An antibody Fv designed against an AsnC/Lrp family regulator

The target is a transcriptional regulator of the AsnC/Lrp family from Paracoccaceae, or possibly one domain of it. Its site spans helices, strands and loops, where acidic side chains lie beside hydrophobic ones.

Target sequence: MRCVFVQFRCQPGKTYAVADAIYEREVVSELYSTSGEYDLIAKVYIPEEADVGHWLNETLFGIEGIARTLTTMTFRAF

Starting Fv: VH: QVQLVESGPEMRKPGESLKISCKTSGYTSYFLYIAWVRQLPGKGLQWMGIIRLGKGSTRYHPSVQGHVTMSTDSSLTTAYLQWSSLKASDTGIYYCARAYVGPGSDDDSNSWGQGTLVTVSS VL: DIQLTQSPDSLAVSLGERATINCKSSQSLFFKPFGLSQLAWYQHKSGQPPKLLFFWTSFRASGVSDRFSGSGSGTDFTLTIDNLQAEDVALYYCQHEGLYSRNFGQGTKLEIK

Co-folded model of the target and the binder:
């Protein structure tokens, strides 16, 4: 499994509904509310062989209430 | 790392009420799921249900639905398990555990409370 | 409701030998997003909370000896303990680790022969 971090900007009033839907997909280990340009950050594990963009589109990005996302790839956990 | 500390042993008579607790620390508990698991005398581990601390939403195993209530405090850091009317058959050890909802990172796997002994007898 | 059935209910194995515990689920535990099965193994010793051994079938939990291995897929799963030690005497459980479906198997008691 590879680890990526995904930040979500949610439509006004939709942050908790988006957070619920993300958790219900059973693909995140951690999800936090954040300040700044984004409303949520998730720690997501993705199969090594998967296309990250396609996998995220199928698994998370179809959730109603997401306005935009930022995906940060990781290389090493310290 | 999430740490789970359960309330101490309890002794009650049949028909009495009881509320036991599982206090979480180490993460923002608003997005945590806590499972309750019991072991009755001579029986194996039995999953009782799960609660999301941040929202308070619950799912009960059918065998305990209507008999127990899971809840959280106003600070959303403590999970509760409560009975309005205990039975002698409720005697056992009650564990809370962080519900693992994603593939293993390092630590997501092994956060259990120490167990609460509940004894219900005349 | 997903039921897990372990076999055997109990077994006795000589020190240094191999113990094998099987778990069968009533439905597939395959989780398509990860291409993995949602099956955990626990060791439970009296007076202690359960200890996670494996998650997602074969992912080893921290601090678990390499004498232990988890395998299987779909509905059939196996926990193997090589070079059995006295400290391995315990109850062993498989568990479905779905968000809202988290039943345990009935347990397997492992003893030294």
């Amino acid at each position: 499994m590879r680890c990526v971090f995904v930040q979500f900007r949610c439509q006004p009033g939709k942050t908790y509904a988006v957070a619920d839907a993300i958790y219900e997909r059973e693909v995140v280990s951690e999800l936090y509310s954040t300040s700044g340009e984004y409303d949520l950050i998730a720690k997501v594990y993705i199969p090594e062989e998967a296309d990250v963009g396609h996998w995220l589109n199928e698994t998370l990005f179809g959730i109603e209430g997401i306005a935009r996302t930022l995906t940060t790839m990781t290389f090493r956990a310290f | 790392q999430v740490q789970l500390v359960e309330s101490g042993p309890e002794m009650r008579k049949p028909g009495e009420s009881l509320k036991i607790s599982c206090k979480t620390s180490g993460y923002t508990s608003y997005f945590l799921y806590i499972a309750w698991v019991r072991q009755l005398p001579g029986k194996g581990l039995q999953w009782m249900g799960i609660i999301r601390l941040g929202k308070g939403s619950t799912r009960y195993h059918p065998s305990v639905q209507g008999h127990v209530t899971m809840s959280t405090d106003s600070s959303l850091t403590t999970a509760y398990l409560q009975w309005s009317s205990l039975k002698a058959s409720d005697t056992g050890i009650y564990y809370c555990a962080r519900a693992y909802v994603g593939p293993g990172s390092d630590d997501d796997s092994n956060s259990w409370g120490q167990g609460t002994l509940v004894t219900v007898s005349s | 409701d997903i039921q897990l059935t372990q076999s055997p209910d109990s077994l006795a194995v000589s020190l240094g030998e191999r113990a094998t515990i099987n778990c069968k689920s009533s439905q597939s535990l395959f989780f398509k997003p990860f291409g993995l099965s949602q099956l955990a193994w626990y060791q439970h010793k009296s007076g202690q909370p359960p200890k996670l051994l494996f998650f997602w079938t074969s992912f080893r939990a921290s601090g678990v000896s390499d004498r232990f291995s988890g395998s299987g897929s779909g509905t059939d799963f196996t926990l193997t303990i090589d070079n059995l030690q006295a400290e391995d005497v315990a109850l062993y459980y498989c568990q479905h680790e779905g968000l809202y479906s988290r039943n345990f198997g009935q347990g397997t008691k492992l003893e030294i022969k």

Binder residues carry the prefix H: or L: for the heavy or light chain, and target residues carry none. Numbering is sequential along each chain and follows no antibody convention. All structures and binding effects described here are computed, and none is measured.

In the starting model, H:Phe31 rests against Ala19, Tyr23 and Leu31, H:Tyr33 also meets Tyr23, and H:Arg52 and H:Lys55 form salt bridges with Asp20. CDR-L1 covers Met1, Glu26, Val27 and Trp55, while CDR-L3 hydrogen-bonds to Glu24 and Glu26. Each variant is made from the running best, initially this design, and compared with it. Substitutions arrive together, so their individual roles can only be inferred.

With H:Val101Ile, H:Ser105Tyr and L:Leu99Asp applied, binding is predicted to be greatly reduced. Originally, H:Ser105 in CDR-H3 lies against Tyr45, and L:Leu99 in CDR-L3 against Glu26. An aspartate beside Glu26 could be repelled, but the variant cannot be placed reliably on the target, so this remains conjecture.

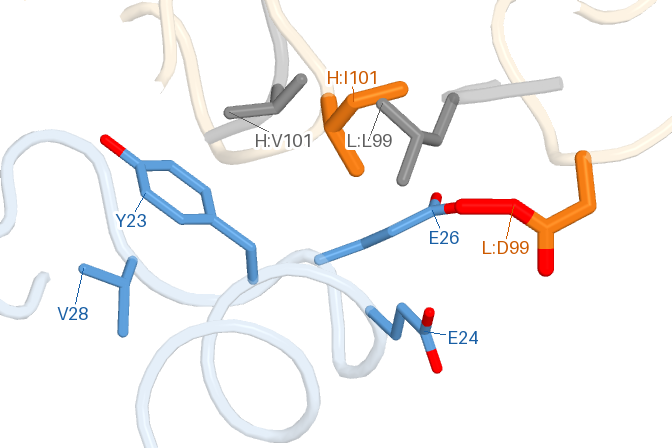
H:Val101Ile and L:Leu99Asp near Tyr23, Glu24, Glu26 and Val28, with old side chains gray, new ones orange and target residues blue. The close-ups each come from a single predicted structure, whose polar contacts are dashed; only those that persist from model to model count as bonds in the text.

H:Arg52Tyr, L:Phe59Ala and L:Leu99Pro, when placed in the running best, shift predicted binding very unfavorably. The tyrosine in CDR-H2 exchanges the Asp20 salt bridge for contact with Tyr23, and the alanine loses Met1. Proline, which lacks an amide hydrogen, makes no backbone hydrogen bond to Glu26, and neighboring L:Tyr100 releases Glu24. The combined polar losses plausibly explain the decline.

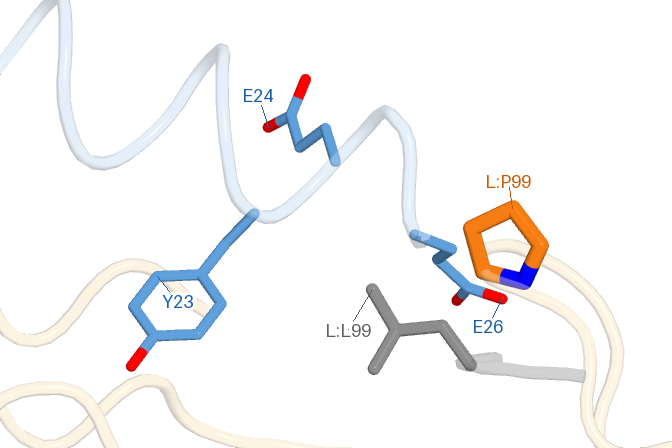
L:Leu99Pro beside Tyr23, Glu24 and Glu26.

The computed effect of H:Thr28Tyr, H:Gly102Ala and L:Phe31Asn on binding is negative. H:Tyr28 loses the threonine's contact with Tyr32, and L:Asn31 only grazes Glu26 where phenylalanine covered Glu26 and Val27. A new contact between H:Ala102 and Ser29 apparently does not compensate.

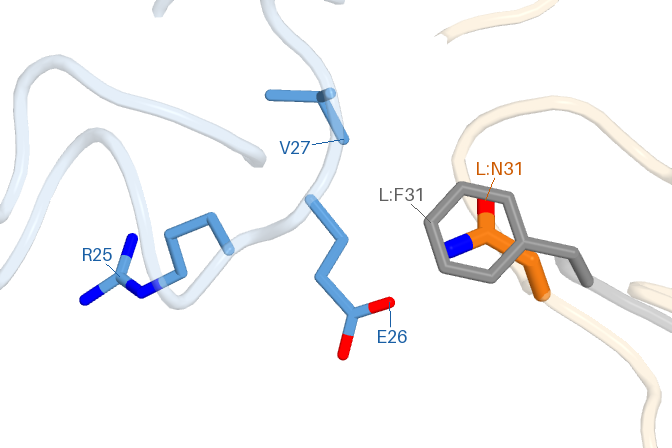
L:Phe31Asn beside Arg25, Glu26 and Val27.

With H:Val101Ile, H:Ser105Arg and L:Phe59Ile applied, binding is expected to be roughly maintained. The larger H:Ile101 settles against Tyr23, Glu26 and Val28, while H:Arg105 loses Tyr45 and L:Ile59 loses Met1. These changes may cancel, and the starting design remains the running best.

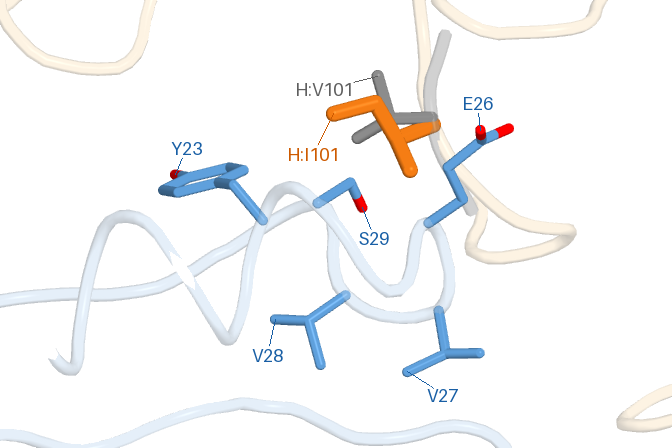
H:Val101Ile among Tyr23, Glu26 and Val28.

L:Phe31His, L:Phe34Leu and L:Glu97Arg, when placed in the running best, shift predicted binding favorably. In CDR-L1, histidine hydrogen-bonds to the backbone of Arg25 and Glu26, which a phenyl ring cannot do, and leucine keeps Met1 and Val27 while giving up Trp55. The arginine only brushes Glu26, but removing a negative charge near this acidic loop may help. Elsewhere, H:Tyr30 gains a hydrogen bond to Asp20 and L:Leu99 leaves Glu26. All three substitutions are carried forward.

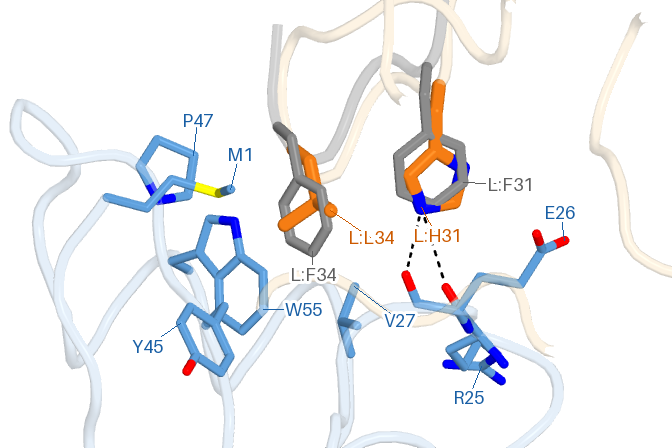
L:Phe34Leu and L:Phe31His with Met1, Arg25, Glu26, Val27 and Trp55.

The modelled effect of H:Tyr33Trp, H:Gly102Ala and L:Pro33Val on binding is strongly negative. Tryptophan keeps Tyr23 but loses the tyrosine's hydrogen bond to Glu24, and valine keeps Thr59 but loses the backbone bond to Trp55. Alanine again reaches Ser29. Replacing a glycine and a proline may also disturb the conformations of CDR-H3 and CDR-L1.

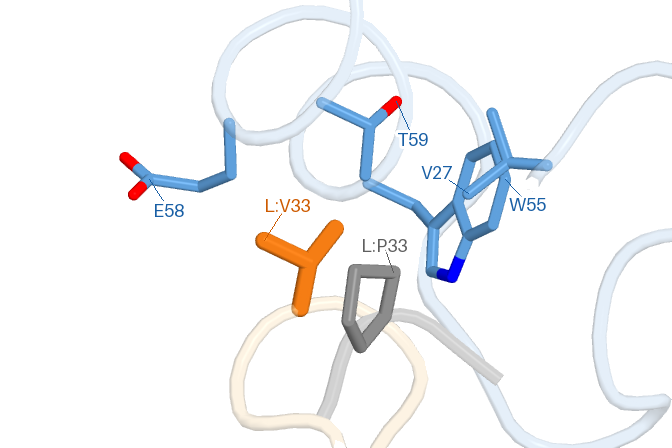
L:Pro33Val near Val27, Trp55 and Thr59.

With L:Leu34Phe, L:Leu99Asn and L:Tyr100Arg applied, binding is predicted to be reduced. The restored phenylalanine adds Tyr45 and Trp55, but CDR-L3 largely lets go of Glu24, as asparagine scarcely reaches it and arginine finds no lasting partner. H:Asp107 also comes close to the like-charged Glu30. These costs seem to outweigh the added aromatic contact.

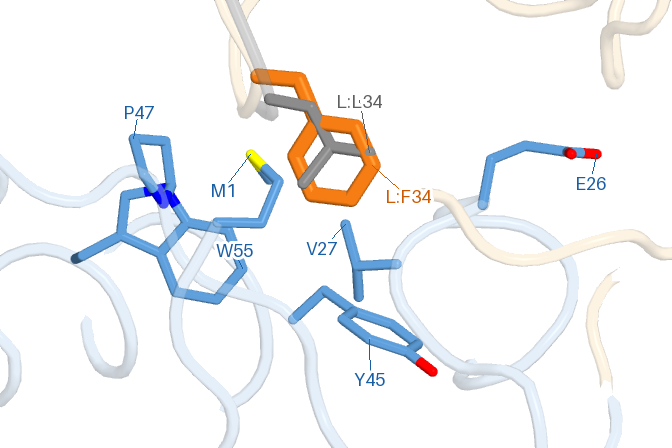
L:Leu34Phe with Met1, Val27, Tyr45 and Trp55.

H:Gly102Met, L:His31Asn and L:Tyr100Asn, when placed in the running best, shift computed binding sharply for the worse. Neither asparagine holds the target, so the histidine's bonds to the target backbone and the tyrosine's bond to Glu24 disappear. Methionine reaches Tyr23 and Ser29, and the Fv changes position, perhaps to accommodate its bulk.

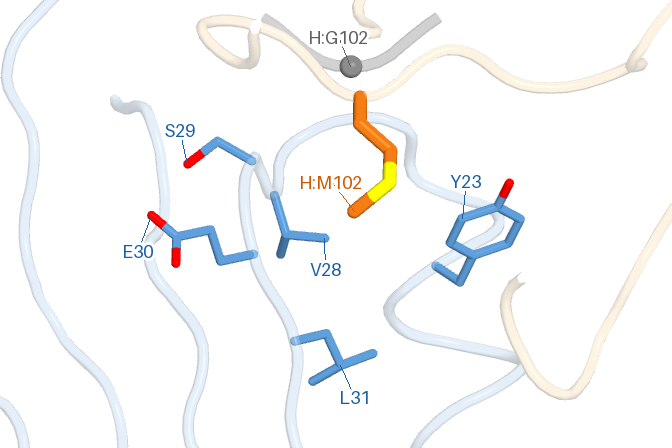
H:Gly102Met near Tyr23, Val28 and Ser29.

The predicted effect of H:Tyr33Asp, L:Pro33Lys and L:Leu99His on binding is negative. Aspartate hydrogen-bonds to Tyr23 in place of Glu24, lysine preserves the proline's contacts, and histidine adds Tyr23 and Glu26. The penalty may come from placing a carboxylate near Glu24, or from the hydrogen bonds lost between H:Tyr30 and Asp20 and between L:His31 and Glu26.

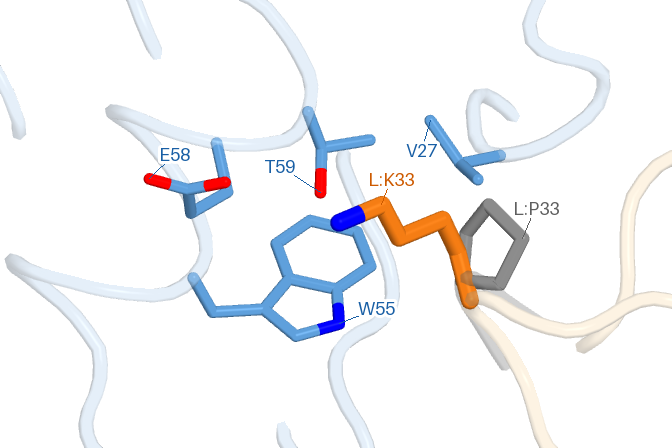
L:Pro33Lys near Trp55, Glu58 and Thr59.

With H:Tyr33Lys, H:Tyr100Phe and L:Trp56Lys applied, binding is expected to be much reduced. H:Phe100 still meets Tyr23 but, lacking a hydroxyl, loses the hydrogen bonds to the backbone of Val28 and Ser29. H:Lys33 drops the bond to Glu24, and L:Lys56 only skims Glu26. Neither lysine forms a salt bridge, which suggests that positive charge alone is insufficient on this acidic surface.

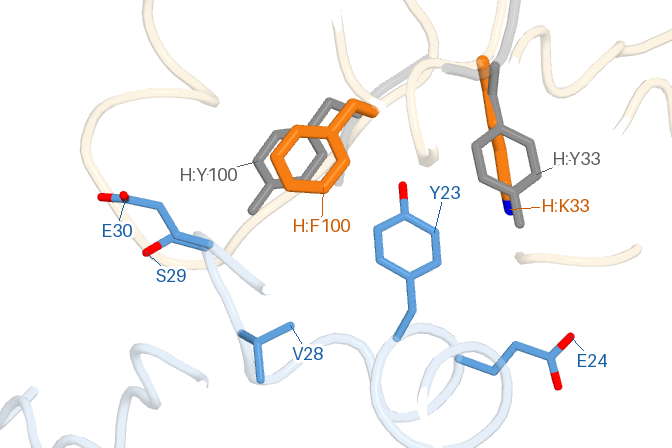
H:Tyr100Phe and H:Tyr33Lys with Tyr23, Glu24, Val28 and Ser29.

H:Phe31Tyr, H:Tyr100Leu and H:Pro103Thr, when placed in the running best, leave predicted binding about where it was. In a shifted pose, H:Tyr31 retains the phenylalanine's contacts and adds hydrogen bonds, including ones to Asp20 and the Tyr16 backbone. This gain seems offset as H:Leu100 disengages, H:Thr103 makes only glancing contact and H:Lys55 loses its salt bridge. The substitutions are not kept.

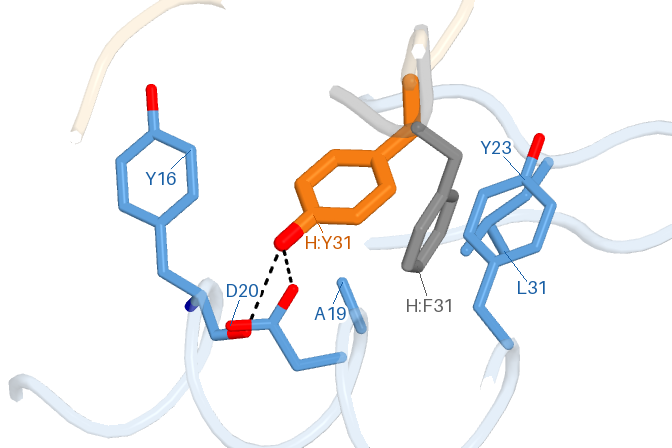
H:Phe31Tyr with Tyr16, Ala19, Asp20, Tyr23 and Leu31, the old binder laid onto the new pose.

The computed effect of H:Pro103Tyr, L:Arg97Ile and L:Tyr100Asp on binding is about neutral. The aspartate abandons Glu24, while the isoleucine stays at the margin of Glu26. H:Tyr103 lies against Met1 and Tyr45 and pairs its backbone with that of Val28, and L:Leu99 regains its bond to Glu26, which together may compensate. The running best is unchanged.

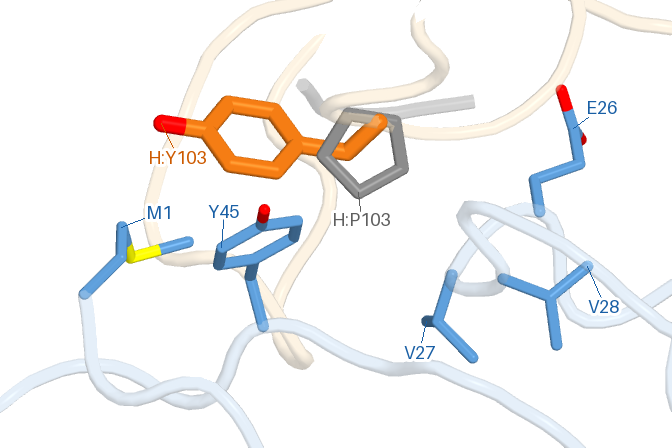
H:Pro103Tyr with Met1, Val27, Val28 and Tyr45.

With H:Tyr100Arg, L:Pro33Thr and L:Leu99Met applied, binding is predicted to fall steeply. Arginine retains a bond to the Ser29 backbone but loses Tyr23 and Val28, and H:Tyr33 no longer bonds to Glu24. Threonine and methionine both broaden their contacts, so the interface only partly explains a decline of this size.

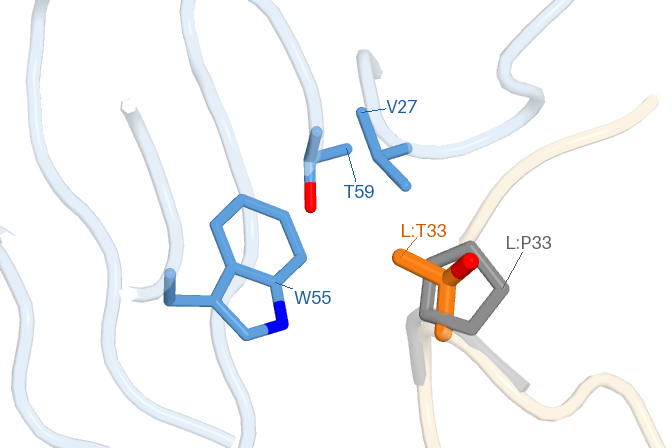
L:Pro33Thr with Val27, Trp55 and Thr59.

H:Arg52Glu, H:Pro103Tyr and L:Leu34Tyr, when placed in the running best, leave modelled binding essentially unchanged. The charge reversal removes a salt bridge to Asp20, and H:Tyr103 trades Val27 and Val28 for Met1. L:Tyr34 extends to Tyr45, Pro47 and Trp55 and hydrogen-bonds to the backbone of Val27 and Tyr45, possibly repaying the loss. The variant is not carried forward.

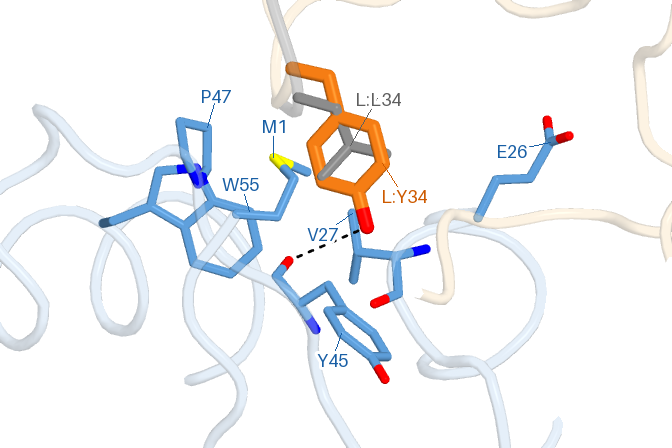
L:Leu34Tyr among Met1, Val27, Tyr45, Pro47 and Trp55.

The predicted effect of H:Ala99Val, L:Gly35Lys and L:Gly98Ala on binding is positive. From a CDR-L1 position that had no stable partner, lysine forms a salt bridge with Glu49 and so extends the interface. This is the most visible explanation, although H:Val99 and L:Ala98, which lightly touch Tyr23 and Glu26 respectively, might steady their loops. Despite the loss of hydrogen bonds from H:Tyr33 to Glu24 and from L:His31 to Glu26, this variant becomes the running best.

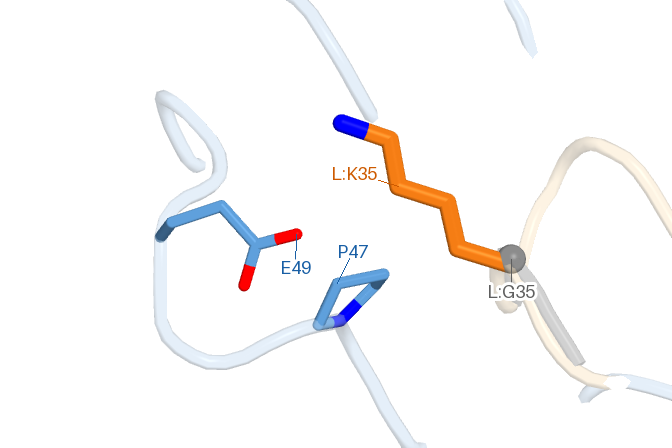
L:Gly35Lys near Pro47 and Glu49.

With L:Leu36Ala, L:Trp56Gly and L:Tyr100Leu applied, binding is expected to be greatly reduced. L:Leu100 keeps neither the tyrosine's hydrogen bond nor its packing with Glu24. L:Leu36 and L:Trp56 made only marginal contact with Met1 and Glu26 respectively, but removing their bulk may deprive the light-chain loops of support.

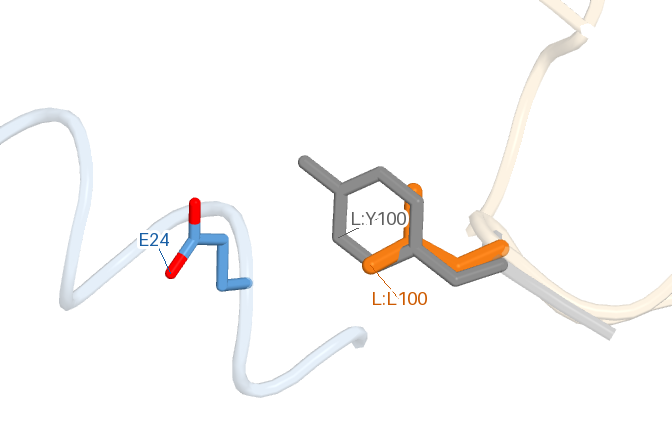
L:Tyr100Leu beside Glu24.

H:Gly104Asp, L:Pro33Asn and L:Lys35Arg, when placed in the running best, shift predicted binding unfavorably. Arginine conserves the charge yet lies against Pro47 and Ala50 instead of pairing with Glu49. The asparagine's new hydrogen bond to Thr59 and the aspartate's contact with Tyr45 apparently fail to make up the difference.

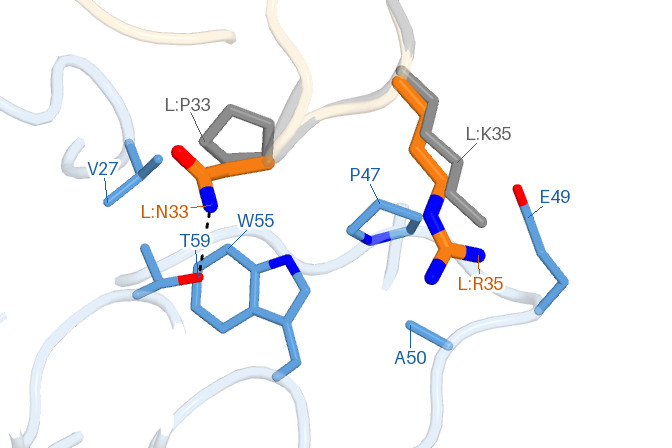
L:Pro33Asn and L:Lys35Arg with Pro47, Glu49, Ala50, Trp55 and Thr59.

The computed effect of H:Phe31Leu, H:Arg52Thr and L:Leu36Asn on binding is strongly negative. The losses converge on Asp20, which is deprived of the arginine's salt bridge, the phenylalanine's contact and the hydrogen bond from H:Tyr30. L:Asn36 remains peripheral at Met1, so the weakened hold on Asp20 is the likelier cause.

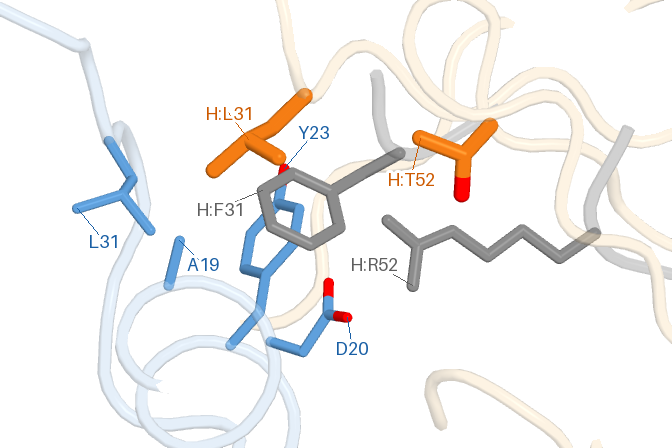
H:Phe31Leu and H:Arg52Thr with Ala19, Asp20, Tyr23 and Leu31.

The best design overall combines L:Phe31His, L:Phe34Leu and L:Glu97Arg with H:Ala99Val, L:Gly35Lys and L:Gly98Ala. It is predicted to bind far better than the starting Fv, and its interface is modelled with confidence.

Final Fv: VH: QVQLVESGPEMRKPGESLKISCKTSGYTSYFLYIAWVRQLPGKGLQWMGIIRLGKGSTRYHPSVQGHVTMSTDSSLTTAYLQWSSLKASDTGIYYCARVYVGPGSDDDSNSWGQGTLVTVSS VL: DIQLTQSPDSLAVSLGERATINCKSSQSLFHKPLKLSQLAWYQHKSGQPPKLLFFWTSFRASGVSDRFSGSGSGTDFTLTIDNLQAEDVALYYCQHRALYSRNFGQGTKLEIK

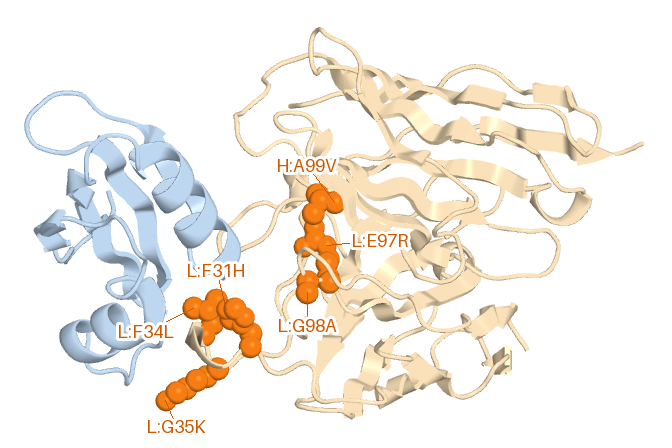
The final complex, with the target pale blue, the binder pale orange and the side chains that differ from the start as orange spheres.

The predictions favor a binder that gives the target's acidic residues well-placed partners while covering the hydrophobic surface between them. In the heavy chain, this means basic H:Arg52 and H:Lys55 and hydrogen-bonding H:Tyr30 around Asp20, with aromatic H:Phe31 and H:Tyr33 and aliphatic H:Val101 against Tyr23. In the light chain, it means L:Tyr100 at Glu24, L:Gln38 and L:Leu99 at Glu26, and L:Lys35 at Glu49. A polar ring, L:His31, suits the Arg25 backbone, and a hydrophobic side chain such as L:Leu34 covers Met1 and Val27. H:Pro103 meets Val27 and Tyr45 but appears more tolerant of change.

The predictions disfavor enlarging H:Gly102, placing asparagine at L:31, and replacing H:Tyr33, L:Pro33 or L:Leu99. Every such variant fares worse, although always in combination with other substitutions. Replacement of H:Arg52, H:Tyr100 or L:Tyr100 is at best neutral, and then only alongside new hydrogen bonds elsewhere. Added bulk or positive charge does not by itself ensure better computed binding, which seems to depend on reaching a specific partner while leaving most of the existing interface intact.